A nanobody against Bifidobacterium dephospho-CoA kinase

The nanobody covers a patch of Bifidobacterium dephospho-CoA kinase where helices, short strands and loops meet, presenting acidic side chains, hydrophobic ones and exposed backbone. All structures and outcomes here are computed predictions, and none has been measured.

Target sequence: MRIGLTGGIAAGKSTVAARLSELGALLIDYDALAHDVVRPGGVALPRIEVEFGSAVLNADGTLNRSWMADHVFGKDAQPDARARLDAIEHPLIYAEASLAEQLHPEARIIVHDVPLLAEVIDTIPFSFDHIITVEAPVCLRLERMTEERGMSLEQAEARIRHQSSEEERRAIADIVIDSVQPMARMMDQVNEVYQGFLAELDGAAA

Starting nanobody: EVQLVESGGGVVQPGGSLRLSCVASRILISKKRMAWYRQTPGNQRDWLATIGGSDFTNYADSVKGRFTVSRDNAKNTVYLQMNSLRPEDTALYYCRDVKTSYWGQGTLVTVSS

The two are predicted to dock like this:
Amino acid sequence: MRIGLTGGIAAGKSTVAARLSELGALLIDYDALAHDVVRPGGVALPRIEVEFGSAVLNADGTLNRSWMADHVFGKDAQPDARARLDAIEHPLIYAEASLAEQLHPEARIIVHDVPLLAEVIDTIPFSFDHIITVEAPVCLRLERMTEERGMSLEQAEARIRHQSSEEERRAIADIVIDSVQPMARMMDQVNEVYQGFLAELDGAAA
Amino acid sequence: EVQLVESGGGVVQPGGSLRLSCVASRILISKKRMAWYRQTPGNQRDWLATIGGSDFTNYADSVKGRFTVSRDNAKNTVYLQMNSLRPEDTALYYCRDVKTSYWGQGTLVTVSS
């Protein structure tokens, strides 16, 4: 059974992911995969250099993160720069996710933790049996980013604008976990959802 | 190849009810995520409701408690039951297969006094 997990930035997705892993799911962390493909010697680096030129690499062959921040993610980047980068990275990330599944044939429940799932739902090559989104009000997410993570309000607001809206995430999901509820109740909901997945696999009526 | 056909739209008075249908062909809707949207002229499509595998449902706040999404696998059909209709619910209503981005042609609902 393949599960998609997404949520708003600072909405509590990592807490839900951790609980699902603790319950027995194989967790595939797409943020970790995104870093892996561009690490020193990473498979994406030669393709990024072809697309953006030699300035994307430092003298030692590592990714020039300062250049990327200015020319791909910065306000002065070409309008299509992010899309061109994604077109290189996404196929490689998806290949790594597929390999992770193949290396664990015993896994009954596999959770793809995809922060930007709503943005890629129609192109990601996986079919999900269920999609979970973790949500919280924007005001709470801003508070968590500014007070707990040390972002300026302007930085936090920009991060929210860069992501899909809560409505867009809810539209692709069949399960919504609201992280404003007390932690114990949220964990009970996650446990119930997981037990429902196990019952579906066993062919028992839930 | 895949087709989604909405029907059941029409003219209704405020406070009235309608049931919309979305019949799928060349796909089976069992275990698929299906969604309802609506659109007014000059605006983007607004999401209303999603029905997922094992019939989990979720709703936009604007319609929660008034609209109900359901499906009949034997008829390969998704329904949207709309109760307590208001003039602001006047729109073209679409169903969507969430994964494939296939859309129907829409069915018009007009709520007028």

Residues are numbered sequentially along each chain, without an antibody numbering scheme. At the start, the binder's framework Trp47 lies against target Glu167, Arg170 and Ala171, while all three CDRs hydrogen-bond to target backbone. Mutations are always in the binder, and each variant is compared with the baseline, the best design so far.

1. K31R/S54Y/F56N is predicted to bind better and becomes the baseline. In CDR2, Ser54 trades its hydrogen bond to target Glu200 for tyrosine packing on Asp129, His130 and Glu200. The smaller Asn56 keeps the phenylalanine's contact with target Asp174 but loses His130 and Ile175. Position 31, in CDR1, makes no steady contact either way. The broader Tyr54 contact may help, but it is not tested alone.

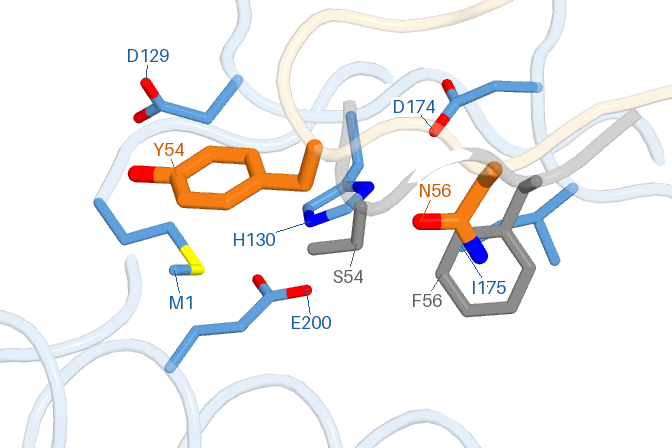
F56N and S54Y near target His130, Asp174 and Glu200, with old side chains gray, new ones orange and target residues blue. Dashes in these pictures mark polar contacts in a single prediction; the text follows the consensus of the predictions, so the two can differ.

2. N56Y/N58I/Y59D is predicted to bind far worse, with no reliable placement on the target. In the baseline, binder Asn58 hydrogen-bonds to the backbone of target Arg170 and Ala173, which an isoleucine side chain cannot do. Its CDR2 neighbours change too, Asn56 against target Asp174 and Tyr59 at the edge of Arg170, so the cause stays uncertain.

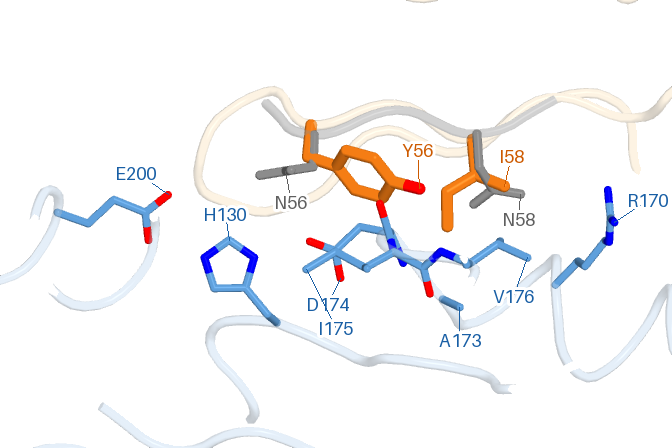
N56Y and N58I laid onto the baseline pose, near target Arg170, Ala173 and Asp174.

3. With G52K/N56V/N58E, predicted binding is much weaker, and no dependable complex emerges. Binder Gly52 only grazes target Asp174, and there may be no room for lysine. Valine puts a branched hydrophobe where Asn56 meets the same aspartate, and glutamate lacks the amide that lets Asn58 donate hydrogen bonds.

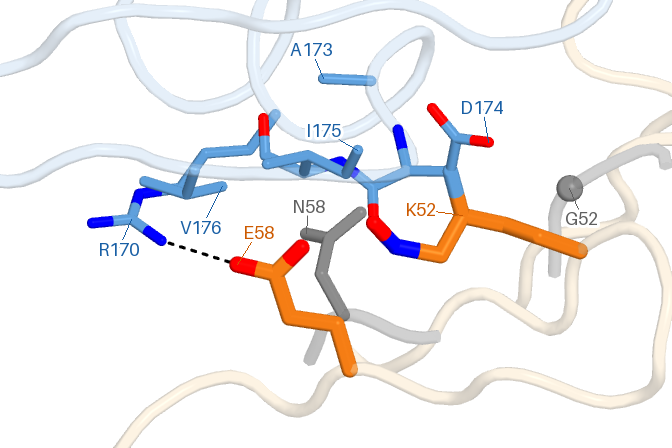
N58E and G52K near target Arg170, Ala173 and Asp174.

4. R33P/N58T/S101T is predicted to be very harmful, leaving the binding mode unresolved. In CDR1, Arg33 hydrogen-bonds to the backbone of target Phe128 and Ile172, packs on Ile131 and Ile172, and forms a salt bridge with Asp174. Proline offers none of that polar chemistry. Threonine also shortens the reach of position 58, while CDR3 Ser101 has only a glancing contact with target Asp122 at stake.

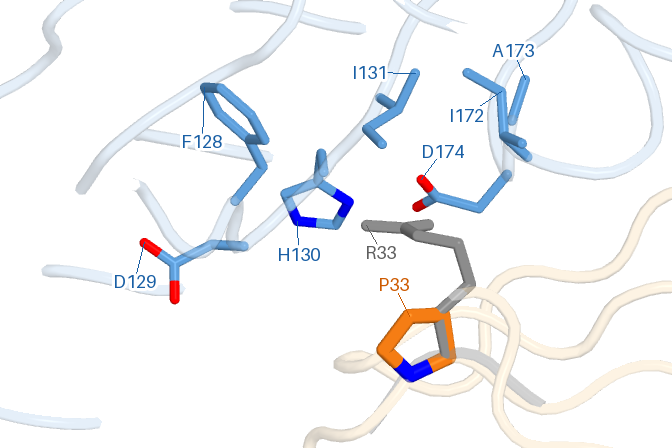
R33P laid onto the baseline pose, near target Phe128, Ile172 and Asp174.

5. I29T/S30N is predicted to be harmless, with no real gain, and is not kept. Neither CDR1 position touches the target steadily, before or after. Binder Arg31 gains a salt bridge to target Asp129 and Asn56 a hydrogen bond to His130, while Tyr54 stops packing on both partners. These shifts may offset each other.

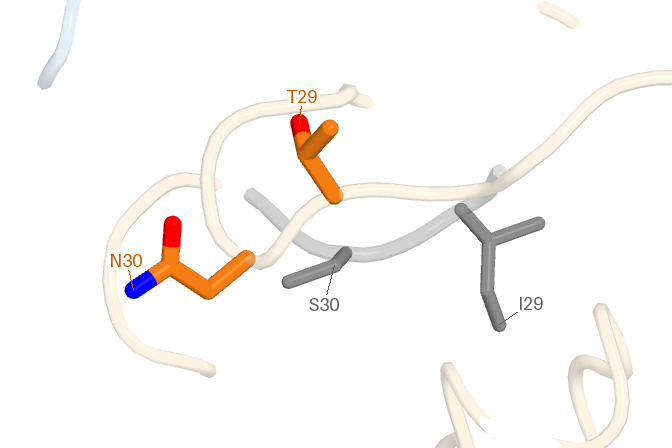
S30N and I29T, with no target residue close enough to draw.

6. Predicted binding is far weaker for T50I/Y59R/K99N, which has no credible pose. CDR2 Thr50 hydrogen-bonds to the backbone of target Ala171, and isoleucine has no hydroxyl to do so. Asparagine is probably too short to replace CDR3 Lys99, which reaches the backbone of target Ile121 and Ile124. Arginine at 59 could also repel target Arg170.

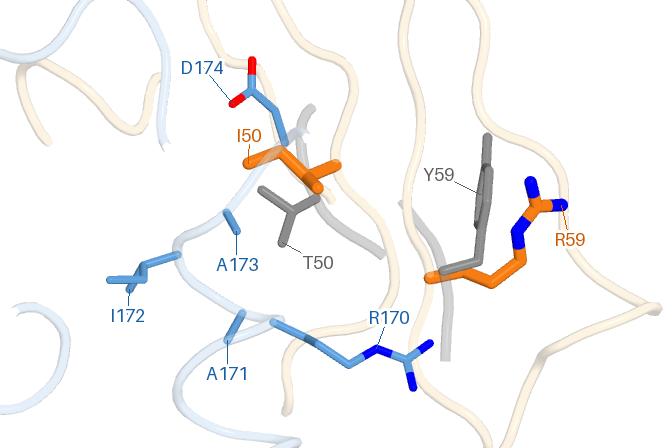
T50I and Y59R near target Arg170 and Ala171.

7. R33Y/G53F/Y54Q is also predicted to bind much worse, and its position on the target is uncertain. Tyrosine cannot reproduce binder Arg33's salt bridge to target Asp174. Phenylalanine adds bulk where Gly53 skims target Asp129, and glutamine removes the ring that packs on His130. Any of these could contribute.

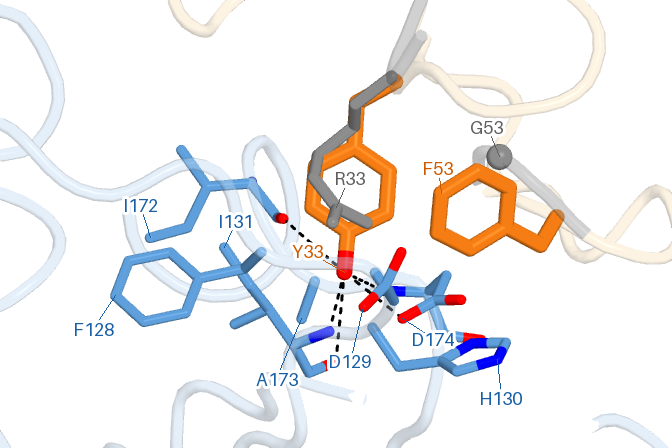
R33Y and G53F near target Asp129, Ile131 and Asp174.

8. For R33F/N58Y/K99L, predicted binding falls sharply and no trustworthy pose remains. Each CDR loses a side chain that hydrogen-bonds to target backbone: Arg33 to Phe128 and Ile172, Asn58 to Arg170 and Ala173, and Lys99 to Ile121 and Ile124. Greasier or bulkier replacements plausibly leave those backbone groups without partners.

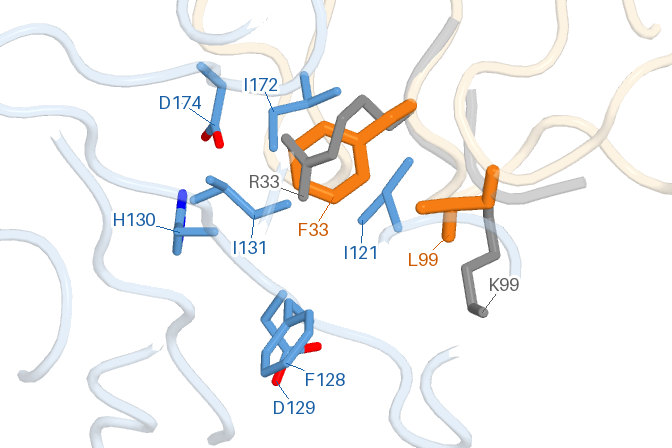
R33F and K99L laid onto the baseline pose, near target Ile121, Phe128 and Asp174.

9. Y54F/N56I is predicted to be severely harmful, and the nanobody cannot be placed with confidence. Position 54 loses a hydroxyl near target Glu200, and position 56 an amide beside Asp174. Polarity may matter here, but the starting design accommodates Phe56, and the contacts do not explain so large a loss.

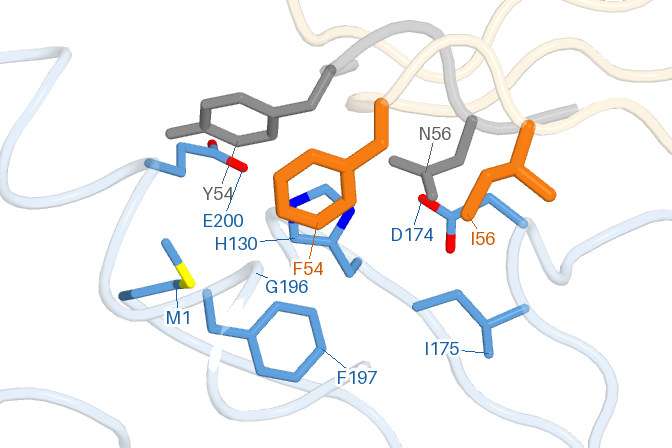
Y54F and N56I near target His130, Asp174 and Glu200.

10. S30N/K32D is predicted to bind worse. Neither CDR1 position contacts the target steadily in either design, yet the pose shifts. Binder Arg33 stops packing on target Ile172 and picks up Asp129 backbone, His130 and Ala173, while Tyr54 loses Asp129. Since S30N is tolerated in variant 5, the likelier cause is K32D, a charge reversal facing an acidic surface.

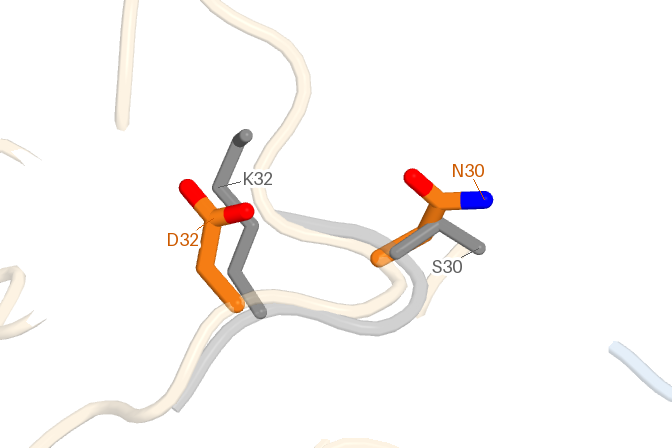
S30N and K32D, with the old binder laid onto the new pose and no target residue close enough to draw.

11. With I29F/S30N/N56R, predicted binding is stronger, and this becomes the baseline. Where Asn56 packs only on target Asp174, arginine also covers His130 and Ile175 and forms a salt bridge with Glu200. Binder Gly53 gains a main-chain hydrogen bond to target Asp129 as Tyr54 lets go of it. Positions 29 and 30 still make no steady contact, so the long, basic Arg56 is the plausible contributor, though it is not isolated.

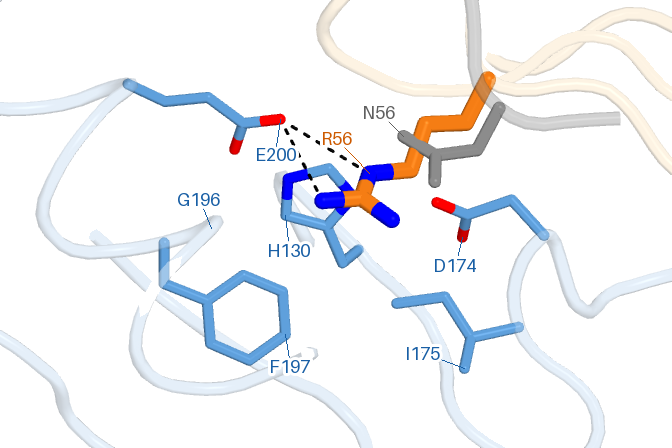
N56R near target His130, Asp174, Ile175 and Glu200.

12. R33A/R56S/R96N is predicted to bind far worse. The nanobody adopts a different pose, with Ala33 brushing target Asp36 and Ser56 hydrogen-bonding to Arg39 and Glu96. CDR3 position 96 loses its faint contact with target Ile121. Removing the binder's salt bridges to Asp174 and Glu200 together probably leaves too little to hold the original site.

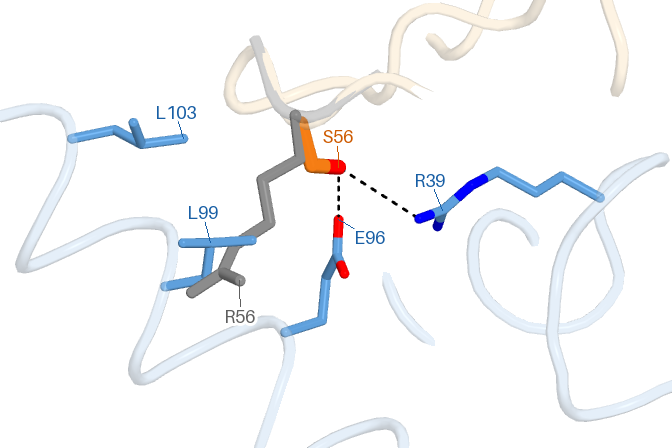
R56S near target Arg39, Glu96 and Leu99, with the old binder laid onto the new pose.

13. Predicted binding is much weaker with R33P/R56K/T100G. Pro33 merely brushes the target where arginine packs and bonds. Lys56 keeps its charge but packs only on target Ile175, without the Glu200 salt bridge, and CDR3 Gly100 loses threonine's light contact with Asp122. A new salt bridge from binder Arg96 to Asp122 apparently cannot compensate.

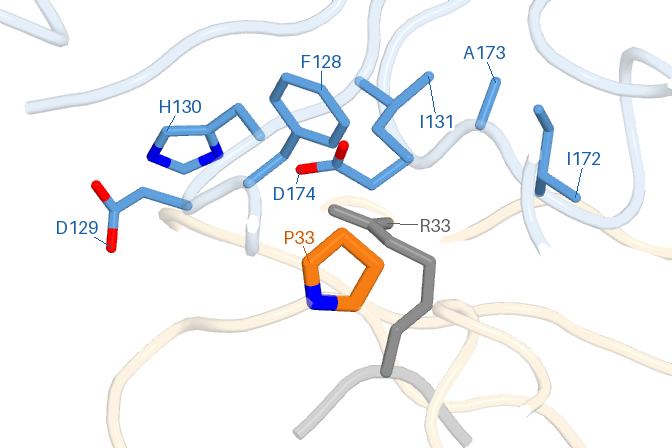
R33P near target Phe128, Asp129, Ile172 and Asp174.

14. R33L/G52K/V98W is predicted to be very harmful and yields no reliable pose. Leucine might pack on target Ile131 as Arg33 does, but cannot bond to Asp174. Lysine again replaces the tiny Gly52, and tryptophan may be too large where CDR3 Val98 rests on target Ile172.

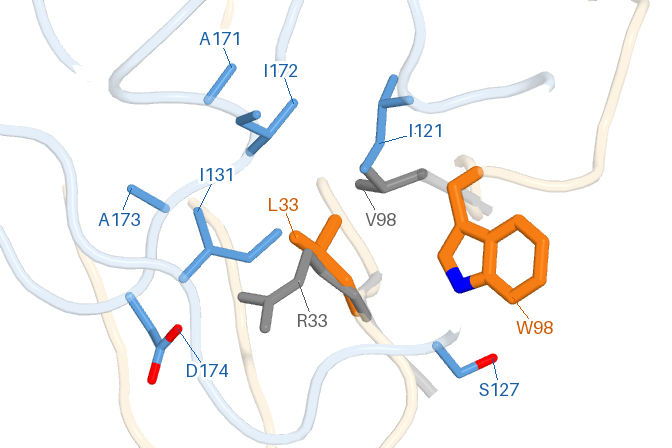
R33L and V98W laid onto the baseline pose, near target Ile131, Ile172 and Asp174.

15. R33H/Y54S is predicted to bind better and is carried forward. His33 gives up arginine's salt bridge and its contacts with target Ile172, but hydrogen-bonds to Asp174 and packs on His130 and Ile131. Ser54 replaces tyrosine's packing with its original hydrogen bond to target Glu200, while Arg56 loses that salt bridge. Binder Lys32 now pairs with target Asp129, and Asn58 adds contacts with Arg170 and Val176. A compact polar ring seems to suit position 33, though neither mutation can take sole credit.

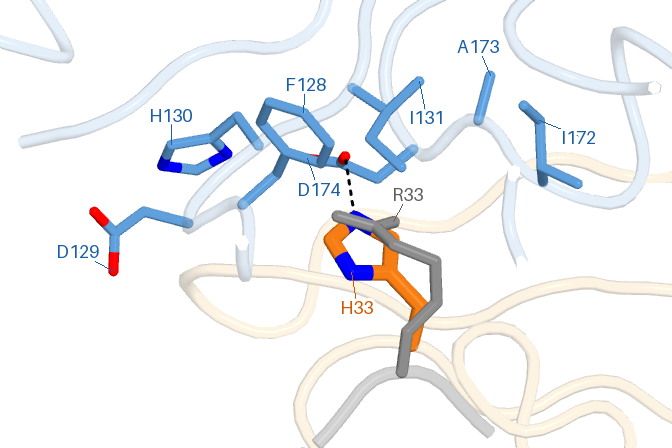
R33H near target His130, Ile131 and Asp174.

16. N58D/Y59E/V98I is predicted to bind much worse, with no convincing placement. Aspartate matches binder Asn58 in size but cannot donate hydrogen bonds to target backbone, and Glu59 adds another negative charge where Tyr59's main chain bonds to target Arg170. That arginine might seem to welcome acids, but Glu167 and Asp174 lie nearby. Ile98 also adds bulk against target Ile172.

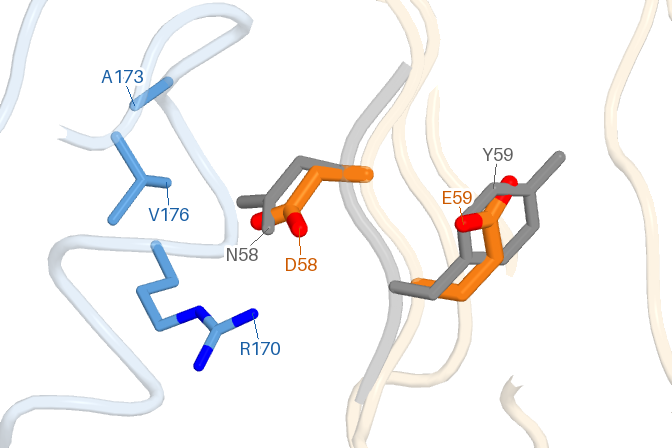
N58D and Y59E laid onto the baseline pose, near target Arg170, Ala173 and Val176.

The best design is variant 15, which differs from the start by I29F/S30N/K31R/R33H/F56R. It is predicted to bind far better than the start, with a confidently modelled interface.

Final nanobody: EVQLVESGGGVVQPGGSLRLSCVASRILFNRKHMAWYRQTPGNQRDWLATIGGSDRTNYADSVKGRFTVSRDNAKNTVYLQMNSLRPEDTALYYCRDVKTSYWGQGTLVTVSS

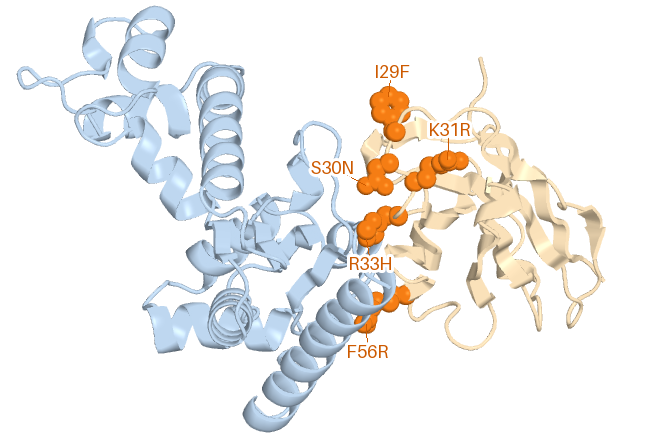
The final complex, with the target pale blue, the binder pale orange and side chains that differ from the start as orange spheres.

The predictions favor a binder that satisfies this target's exposed backbone: Thr50 to Ala171, Asn58 to Arg170 and Ala173, and Lys99 to Ile121 and Ile124. Binder Trp47 packs on the helix bearing target Ala171, and a modest hydrophobe, Val98, rests on Ile172. The target's acids are best met by polar or basic groups: histidine or arginine at binder position 33 for Asp174, Lys32 for Asp129, Ser54 for Glu200, and Arg56 along Asp174 and Ile175.

The predictions argue against added acids at binder positions 32, 58 and 59, nonpolar residues or tyrosine at 33, bulk at Gly52 and Gly53, and any of the tested replacements for Asn58. These warnings all come from combined mutations, so each is an inference about the individual position.